The starting design is an antibody Fv modelled against the growth inhibitor PemK from Pseudomonadota, on a surface made mostly of loops.

Target: MEMIQRGDLVTVSLQGDYGKPRPALIVQSDLLTELDSVALCPVTSDLRNAIFRVTVEPTAANGLRTLSQVMVDKISTLPRNKISEPFGRLNDERMKAIERALLLIIGII

Starting design: VH: EVQLVQSGAEVKKPGSSVKVSCKASGGSFRNSEFSWVRQAPGQGLEWMGVIVPIPGTTNYAQKFQGRVTITADESTSTAYMELSSLRSEDTAVYYCARLIPKDDWSYSFDYWGQGTLVTVSS VL: NFMLTQPHSVSESPGKTVTISCTRSSGKIEFYSVQWYQQRPGSAPTTVIYDYDERPSGVPDRFSGSIDSSSNSASLTISGLKTEDEADYYCQSYGSNRYVYVFGGGTKLTVL

The predicted pose of the binder on its target:
């Protein structure tokens, strides 16, 4: 069993076989363990004022090195072979903010 | 300009401890990582551990777990490494190395201290 | 944990090109950036390549870095070799716990 869970922070290769590693947040439901692709949101340190960006401060638990934003509006899927083992997790309070932004983006709320 | 200045050479007996200091100037101490890397005579670089001064998070290489303690004092901009239960094979030059993250994928030790020779003689 | 394996030594003549390899034992190298350090005798290391292929300010463009996913390795290439390039070279990367750092065993470059 892969150890990837919703709320995990991972490193992804977004382009080509030489693309530089970038952090991403796993948002895939833990109930969907048999899928070959995983839903995730990219994480960036290029901070912007945007409604669909959720700011995350670096902590020991989340493993981020600098003030970052989860780009919820850039949710996408990647095959598992483009996703590393987790390096950290978001806390529940930040995950609730992510979940609210997701619902807003897809028009549920 | 960023500089790292380490404490002077030490001669120690087996079974004792050593504490090496690394005073940082320039750049933000709070936004830095400080690693300790040693090099035995004629040997390569060996990472020992890291501290992130805020919030004080540490991580140590498995080989040194239980013998090494890395600390930081923001008020003096100084990182410390203490190695206990010294053995003759701990004779090495001990470097502090500083990473100042520019983004979340910065893993380069951009700044190195001059090194501190610790000799453990039996 | 993982290991980074380098050749123990390489040598080449002035003006020629040398490549130093760095092979990662576990975890895909494309997930974990590679840095290269130069160490002259009696001196602390200095960075010559970070993030696989980036040069710090002041490092000549004859230093370059690359990776090869199929062999799970990184390479440091030094073209137009000069006698001042004679040094030890170390690759470095990190693990899935991003606060675990590992150096390769080092490569002694001799310029003959």
């Amino acid at each position: 069993m892969e150890m990837i869970q919703r709320g995990d922070l991972v490193t992804v290769s977004l382009q080509g076989d030489y693309g530089k590693p970038r952090p991403a947040l796993i948002v895939q439901s833990d109930l969907l363990t048999e899928l070959d692709s995983v839903a995730l949101c990219p994480v960036t340190s290029d901070l912007r004022n945007a409604i669909f960006r959720v700011t995350v401060e670096p902590t020991a638990a989340n493993g981020l090195r600098t003030l970052s934003q989860v780009m919820v509006d850039k949710i996408s899927t990647l095959p598992r072979n483009k996703i590393s083992e987790p390096f950290g997790r978001l806390n529940d309070e930040r995950m609730k903010a992510i979940e609210r932004a997701l619902l807003l983006i897809i028009g549920i709320i | 300009e960023v500089q790292l200045v380490q404490s002077g050479a030490e001669v120690k007996k087996p079974g004792s401890s050593v504490k090496v200091s690394c005073k940082a100037s320039g750049g933000s101490f709070r936004n830095s990582e400080f690693s300790w890397v040693r090099q035995a005579p004629g040997q390569g670089l060996e990472w020992m551990g890291v501290i992130v001064p805020i919030p004080g998070t540490t991580n140590y290489a498995q080989k040194f777990q239980g013998r090494v303690t890395i600390t930081a004092d923001e008020s003096t901009s100084t990182a410390y490494m203490e190695l206990s239960s010294l053995r003759s094979e701990d004779t090495a030059v001990y470097y502090c190395a500083r990473l100042i993250p520019k983004d979340d994928w910065s893993y380069s030790f951009d700044y190195w201290g001059q090194g501190t020779l610790v000799t453990v003689s039996s | 944990n993982f290991m980074l394996t380098q050749p123990h030594s390489v040598s080449e003549s002035p003006g020629k090109t040398v490549t130093i390899s760095c092979t990662r034992s576990s975890g895909k190298i494309e997930f974990y950036s590679v840095q290269w350090y130069q160490q002259r005798p009696g001196s602390a290391p200095t960075t010559v390549i970070y993030d696989y292929d980036e040069r710090p300010s002041g490092v000549p463009d004859r230093f370059s870095g690359s990776i090869d996913s199929s062999s799970n390795s990184a390479s440091l290439t030094i073209s137009g070799l000069k006698t001042e390039d004679e040094a030890d070279y170390y690759c470095q990367s990190y693990g899935s716990n991003r606060y675990v750092y590992v150096f390769g065993g080092g490569t002694k470059l001799t310029v003959l």

Numbering runs sequentially along each chain. Target Arg65 is surrounded by heavy-chain Glu33, which forms a salt bridge with it, and by CDR-H3 and CDR-L3. Light-chain Asp53 and Glu54 pair with target Lys20, while CDR-L1 lies against target Asn81 through Ser84. All structures and binding effects here are computed, with nothing measured in a laboratory.

## Mutant 1

Heavy-chain Thr57 grazes target Ala60, light-chain Phe31 covers target residues 11–13 and 82–84, and light-chain Tyr52 rests on target Lys20 and Pro21. What follows from changing Thr57 to Tyr, Phe31 to Leu and Tyr52 to Ile?

Prediction: The modelled interaction gets weaker, and no reliable pose emerges. Losing broad aromatic surfaces may be responsible, but the mutations cannot be judged separately.

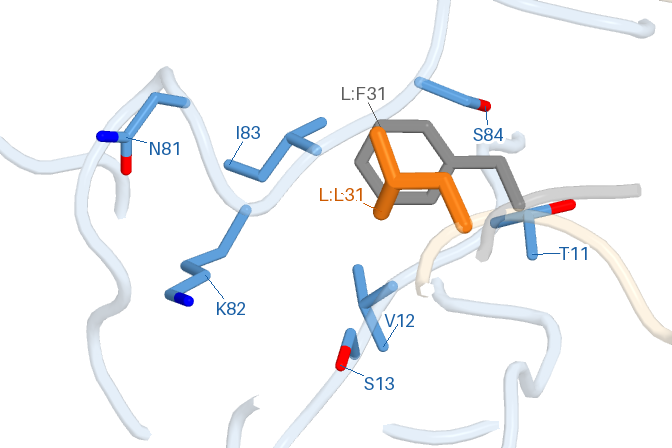
Light-chain Phe31 (old, gray) to Leu (new, orange), beside target residues 11–13 and 81–84 (blue). Each close-up shows one of several predicted models, with close polar atoms joined by dashes; the text goes by what most predictions agree on, which may be fewer bonds.

## Mutant 2

In CDR-L3, light-chain Arg98 leans on target Phe87 and hydrogen-bonds through its backbone to target Arg65. How does Arg98 to Trp fare?

Prediction: It is a far poorer predicted binder and cannot be placed confidently. A rigid indole may not fit where flexible arginine does.

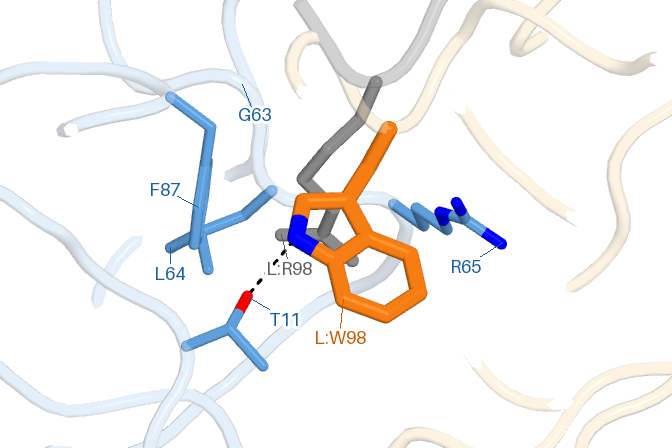
Light-chain Arg98 to Trp, near target Arg65 and Phe87.

## Mutant 3

Heavy-chain Pro101, in CDR-H3, makes no consistent contact with PemK. What does Pro101 to Val do?

Prediction: The calculation favors it, and it becomes the running best. Valine packs against target Arg65 and Thr66, and heavy-chain Asp104 gains a backbone hydrogen bond to that arginine. Replacing proline probably frees the loop to settle closer while adding nonpolar contact.

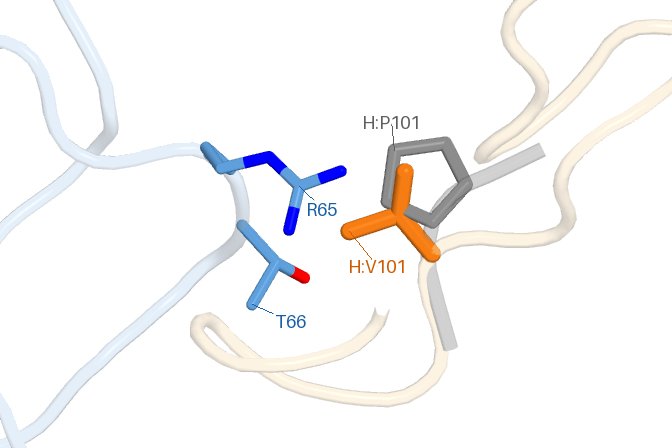
Heavy-chain Pro101 to Val, with target Arg65 and Thr66.

## Mutant 4

Heavy-chain Trp105 now lies across target Arg22 and Pro23. What comes of Trp105 to Tyr?

Prediction: This is a poorer predicted binder than the running best. Tyrosine keeps target Arg22 but misses Pro23, and hydrogen bonding to target Arg65 shifts from the CDR-H3 backbone toward CDR-L3. In this setting the smaller ring may cover too little.

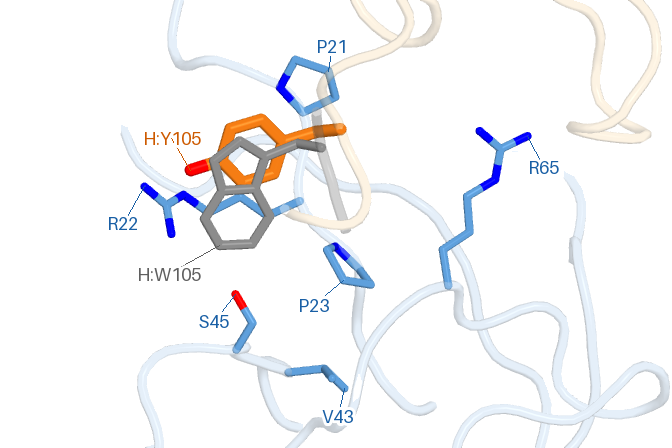
Heavy-chain Trp105 to Tyr, beside target Arg22 and Pro23.

## Mutant 5

Heavy-chain Tyr107 rests against target Arg65. How does Tyr107 to Gln compare?

Prediction: The modelled interaction weakens. Glutamine still packs there and adds a hydrogen bond, while heavy-chain Asp104 and Ser106 lose backbone bonds to the arginine and CDR-L3 gains bonds to it. This exchange does not clearly explain the decline.

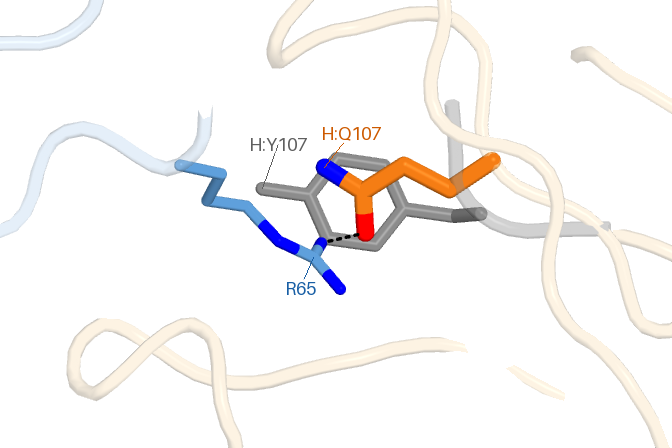
Heavy-chain Tyr107 to Gln, with target Arg65.

## Mutant 6

The backbone of heavy-chain Ser106 hydrogen-bonds to target Arg65. What happens with Ser106 to Phe?

Prediction: The calculation disfavors it. Phenylalanine finds no lasting contact, and heavy-chain Asp104 loses its packing on target Pro23 and its backbone bond to target Arg65. The bulky ring probably displaces the loop.

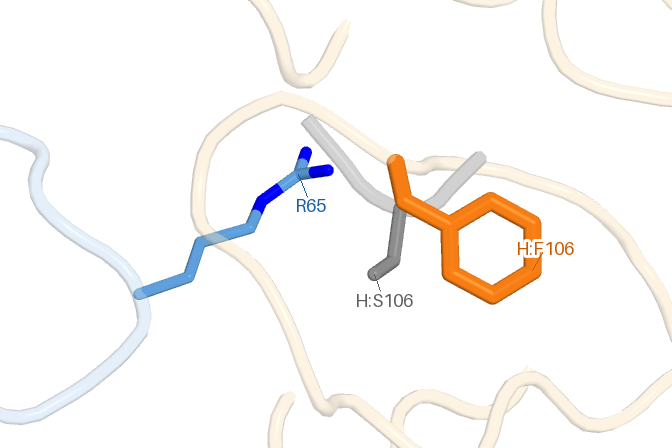
Heavy-chain Ser106 to Phe, near target Arg65.

## Mutant 7

Heavy-chain Lys102 and Asp103 skim target Ser45, heavy-chain Asp104 engages target Pro23, Ser45 and Arg65, and heavy-chain Ser106 bonds to that arginine. What results from Lys102 to His, Asp103 to Thr, Asp104 to Gln and Ser106 to Glu?

Prediction: The modelled interaction gets much weaker. Glutamine retains target Pro23 and Ser45, but none of the new residues reaches target Arg65. That withdrawal is a plausible cause, though no single mutation can be blamed.

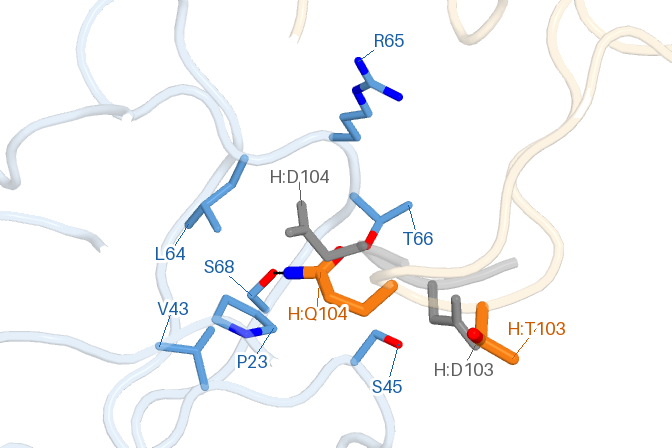
Heavy-chain Asp104 to Gln and Asp103 to Thr, near target Pro23, Ser45 and Arg65.

## Mutant 8

In the running best, light-chain Arg98 hydrogen-bonds to the backbone of target Gly63 and lies against target Arg65 and Phe87. What does Arg98 to Trp do here?

Prediction: It is again strongly disfavored by the calculation, with no dependable pose. Arginine's reach and hydrogen bonding seem hard for a ring to replace.

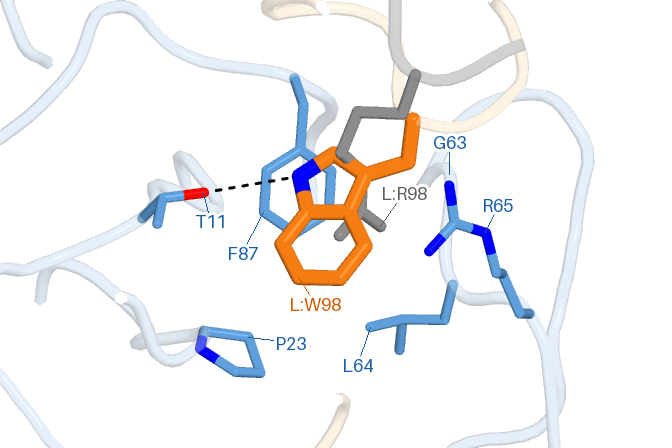
Light-chain Arg98 to Trp, beside target Gly63, Arg65 and Phe87.

## Mutant 9

Heavy-chain Leu99 brushes target Arg65, and light-chain Tyr94 brushes target Pro21. What if Leu99 to Tyr and Tyr94 to Met accompany light-chain Arg98 to Tyr, at the position just examined?

Prediction: The result is a far poorer predicted binder whose placement is uncertain. Another aromatic replacement for the arginine is a likely contributor, although the other mutations may matter too.

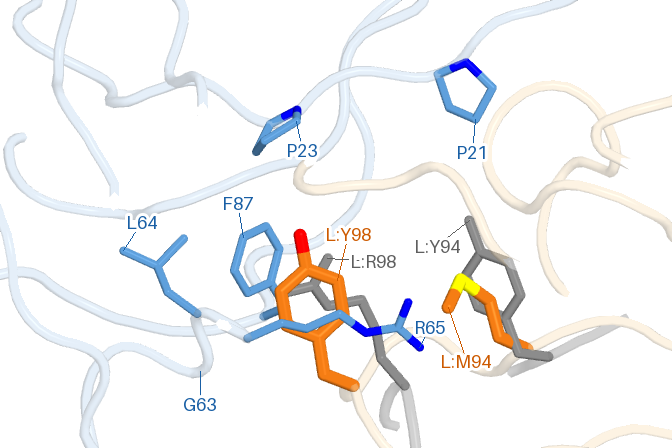
Light-chain Arg98 to Tyr and Tyr94 to Met, with target Pro21, Arg65 and Phe87.

## Mutant 10

Heavy-chain Leu99 grazes target Arg65, and heavy-chain Val101 packs against target Arg65 and Thr66. Light-chain Ser33 skims target Pro21, and light-chain Ser96 meets target Glu85. How do Leu99 to Arg, Val101 to Thr, Ser33 to Ile and Ser96 to Asp fare together?

Prediction: The calculation strongly disfavors them. Isoleucine gains packing on target Pro21, but threonine loses valine's contacts, the new arginine sits close to target Arg65, and aspartate leaves target Glu85. Charge repulsion and lost packing may both contribute.

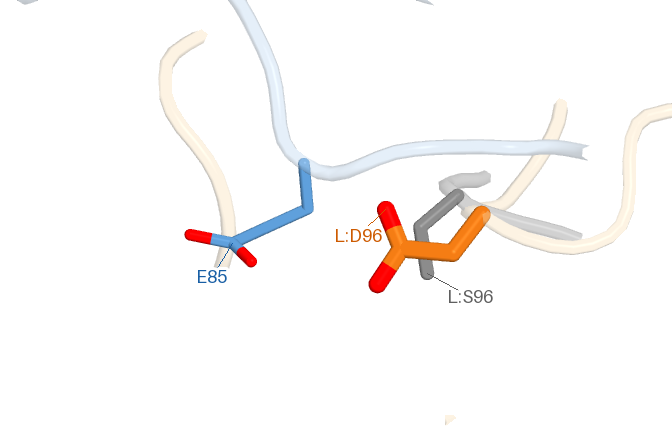
Light-chain Ser96 to Asp, near target Glu85.

## Mutant 11

Heavy-chain Pro55 has no stable contact, light-chain Tyr52 covers target Lys20 and Pro21, and light-chain Tyr99 only grazes target Leu64 and Arg65. What follows from Pro55 to Thr, Tyr52 to Phe and Tyr99 to Phe?

Prediction: The modelled interaction gets stronger, and all three mutations join the running best. In CDR-H2, threonine meets target Pro58 and Thr59, and heavy-chain Ile54 also reaches that proline. Light-chain Phe99 settles on target Gly63 and Arg65, while light-chain Phe52 keeps only target Pro21. Broader packing probably helps, but the credit cannot be divided.

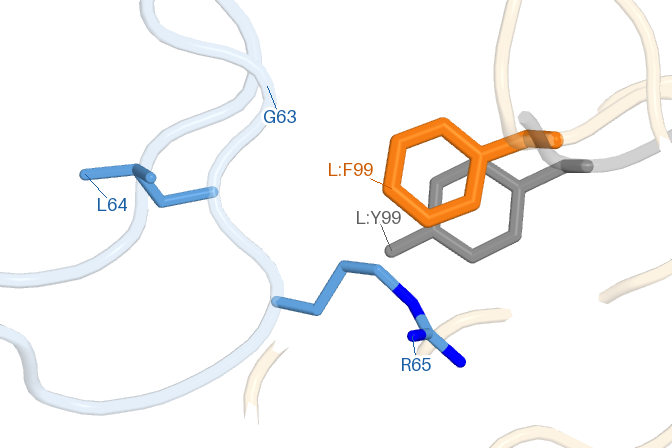
Light-chain Tyr99 to Phe, with target Gly63, Leu64 and Arg65.

## Mutant 12

Heavy-chain Asp104 touches target Pro23 and hydrogen-bonds to target Ser45 and Arg65. Light-chain Ser96 skims target Glu85 and Phe87, and light-chain Tyr101 skims target Arg65. What comes of Asp104 to Asn, Ser96 to Ala and Tyr101 to Gln?

Prediction: Computed binding is about unchanged, so the running best stands. Asparagine bonds to target Ser68 and the Arg65 backbone, alanine rests on target Glu85, and glutamine makes no steady contact. These gains may offset packing lost on target Arg65 and Thr66.

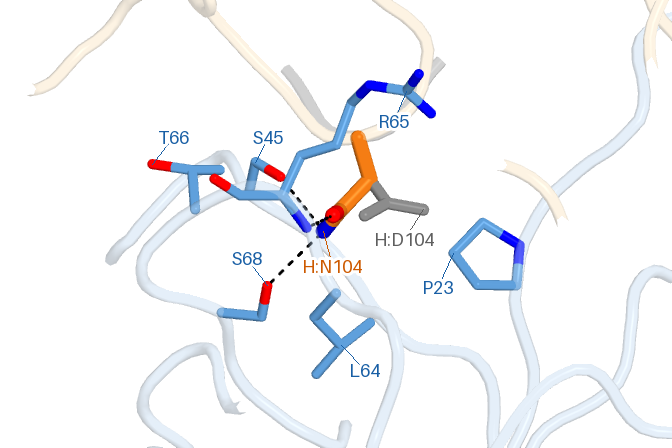
Heavy-chain Asp104 to Asn, near target Leu64, Arg65 and Ser68.

## Mutant 13

Target Arg65 is grazed by heavy-chain Leu99, bonded by heavy-chain Ser106, and flanked by heavy-chain Val101 and light-chain Phe99. What happens with Leu99 to Ala, Val101 to Ile, Ser106 to Gly and Phe99 to Tyr?

Prediction: This mutant is a much poorer predicted binder. Isoleucine preserves valine's contacts, but alanine and glycine make no steady ones, tyrosine touches only lightly, and heavy-chain Tyr107 loses its packing. The enclosure around target Arg65 appears to loosen.

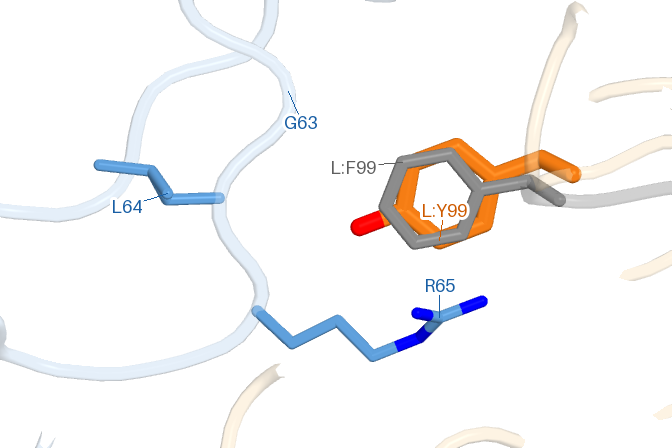
Light-chain Phe99 to Tyr, beside target Gly63, Leu64 and Arg65.

## Mutant 14

Heavy-chain Asp104 and Ser106 hydrogen-bond to target Arg65, and light-chain Phe52 sits on target Pro21. How do Asp104 to Asn, Ser106 to Gly and Phe52 to Tyr compare?

Prediction: The calculation shows no real preference, and none is carried forward. Asparagine and glycine both bond to target Arg65, and tyrosine regains target Lys20, though some other light-chain packing is lost. Neither aspartate's charge nor serine's hydroxyl seems essential here.

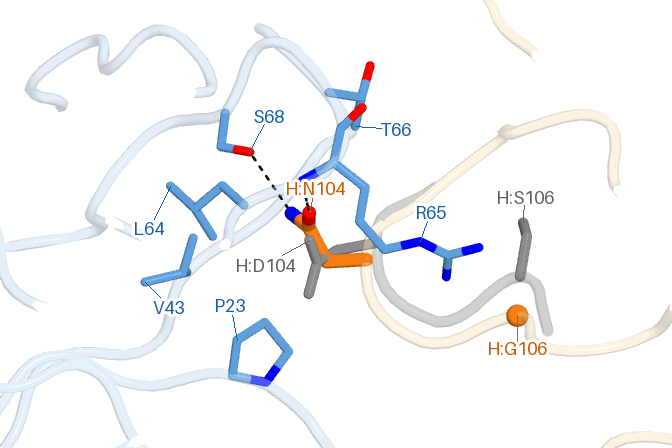
Heavy-chain Asp104 to Asn and Ser106 to Gly, with target Leu64, Arg65 and Ser68.

## Mutant 15

Heavy-chain Val101 contacts target Arg65 and Thr66, heavy-chain Lys102 brushes target Ser45, and light-chain Glu54 forms a salt bridge with target Lys20. What results from Val101 to Ile, Lys102 to Arg and Glu54 to Leu?

Prediction: The modelled interaction gets weaker. Isoleucine keeps only target Arg65, the new arginine finds no steady partner, and leucine scarcely reaches target Lys20. The lost salt bridge is a reasonable suspect, though it is not tested alone.

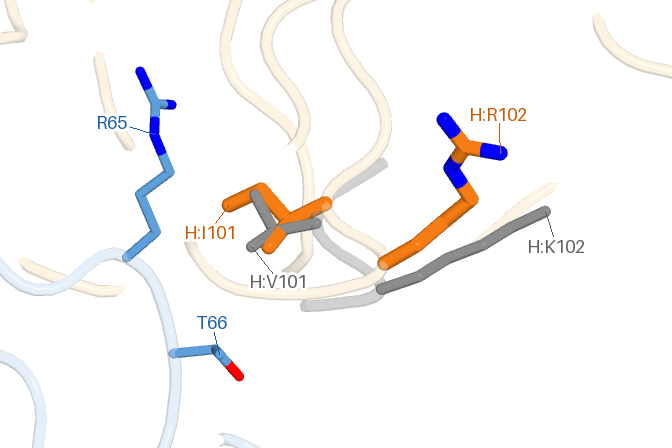
Heavy-chain Val101 to Ile and Lys102 to Arg, near target Arg65 and Thr66.

## Mutant 16

Light-chain Ser33, in CDR-L1, just reaches target Pro21. What does Ser33 to Phe do?

Prediction: Modelled binding stays roughly level, and the running best is retained. The ring covers target Lys20 and Pro21, but light-chain Asp51 loses its packing and salt bridge with that lysine, perhaps cancelling the gain.

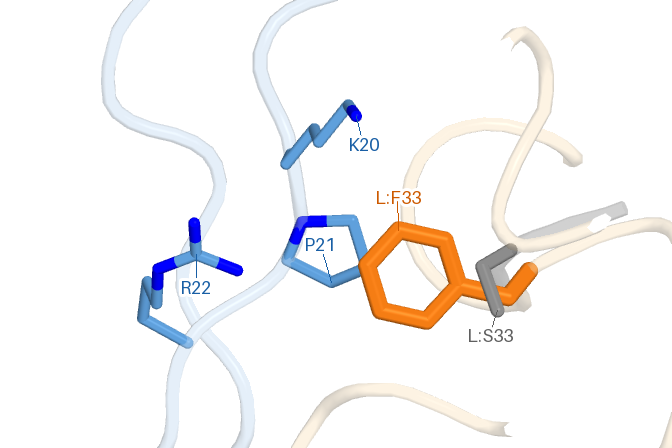
Light-chain Ser33 to Phe, beside target Lys20, Pro21 and Arg22.

## Mutant 17

Heavy-chain Trp105 covers target Arg22 and Pro23, heavy-chain Tyr107 rests on target Arg65, heavy-chain Ser108 has no regular contact, and light-chain Ser33 grazes target Pro21. What follows from Trp105 to Tyr, Tyr107 to Gln, Ser108 to Gly and Ser33 to Phe?

Prediction: The combination is a better predicted binder and becomes the running best. Tyrosine holds both target Arg22 and Pro23, and phenylalanine covers target Lys20 and Pro21. Glutamine only brushes target Arg65, which loses its bonds from the CDR-H3 backbone. Singly, the first two mutations are disfavored and the last is neutral. Glycine may let the loop accommodate them, but it is never tried alone, and the contacts leave the gain partly unexplained.

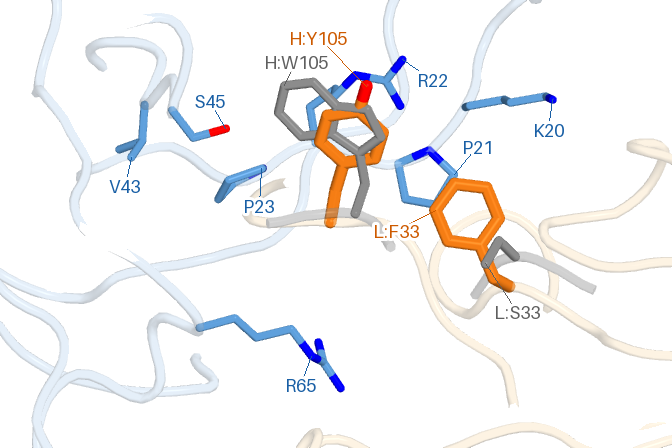
Heavy-chain Trp105 to Tyr and light-chain Ser33 to Phe, with target Lys20 through Pro23.

## What the predictions favor

Mutant 17 is the best overall, a far better predicted binder than the start, with a confidently modelled interface. It carries the new heavy-chain residues Thr55, Val101, Tyr105, Gln107 and Gly108, and light-chain Phe33, Phe52 and Phe99.

Final design: VH: EVQLVQSGAEVKKPGSSVKVSCKASGGSFRNSEFSWVRQAPGQGLEWMGVIVPITGTTNYAQKFQGRVTITADESTSTAYMELSSLRSEDTAVYYCARLIVKDDYSQGFDYWGQGTLVTVSS VL: NFMLTQPHSVSESPGKTVTISCTRSSGKIEFYFVQWYQQRPGSAPTTVIYDFDERPSGVPDRFSGSIDSSSNSASLTISGLKTEDEADYYCQSYGSNRFVYVFGGGTKLTVL

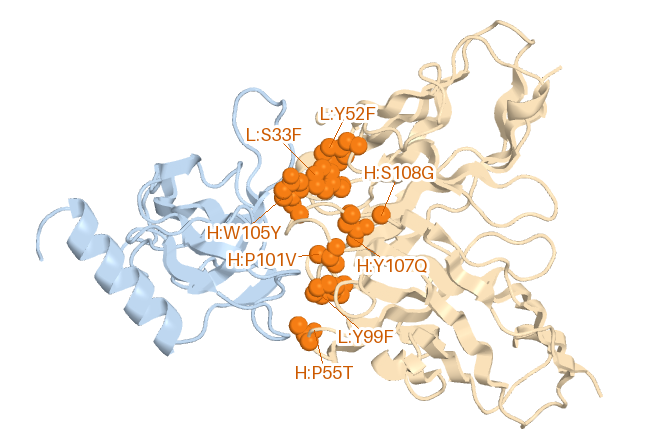
The final complex, with the target pale blue, the binder pale orange and side chains that differ from the start as orange spheres.

Around target Arg65, the predictions favor an acidic partner at heavy-chain Glu33, compact nonpolar packing at heavy-chain Val101, and an aromatic ring at light-chain Phe99. They also favor keeping the long, flexible light-chain Arg98, which reaches target Gly63 and Phe87, despite its like charge near target Arg65.

Along target Lys20 through Pro23, the favored design places rings at light-chain 33 and 52 and heavy-chain 105, with acids at light-chain 53 and 54 for the lysine. Light-chain Phe31 extends the packing to target Lys82 through Ser84, and the small heavy-chain Thr55 to target Pro58 and Thr59.

The predictions argue against aromatic residues at light-chain 98, bulk at heavy-chain 106, and combinations that strip packing from target Arg65 or replace an acid facing target Lys20. Mutations disfavored alone can still belong to a favored combination, so neighboring positions are best judged together.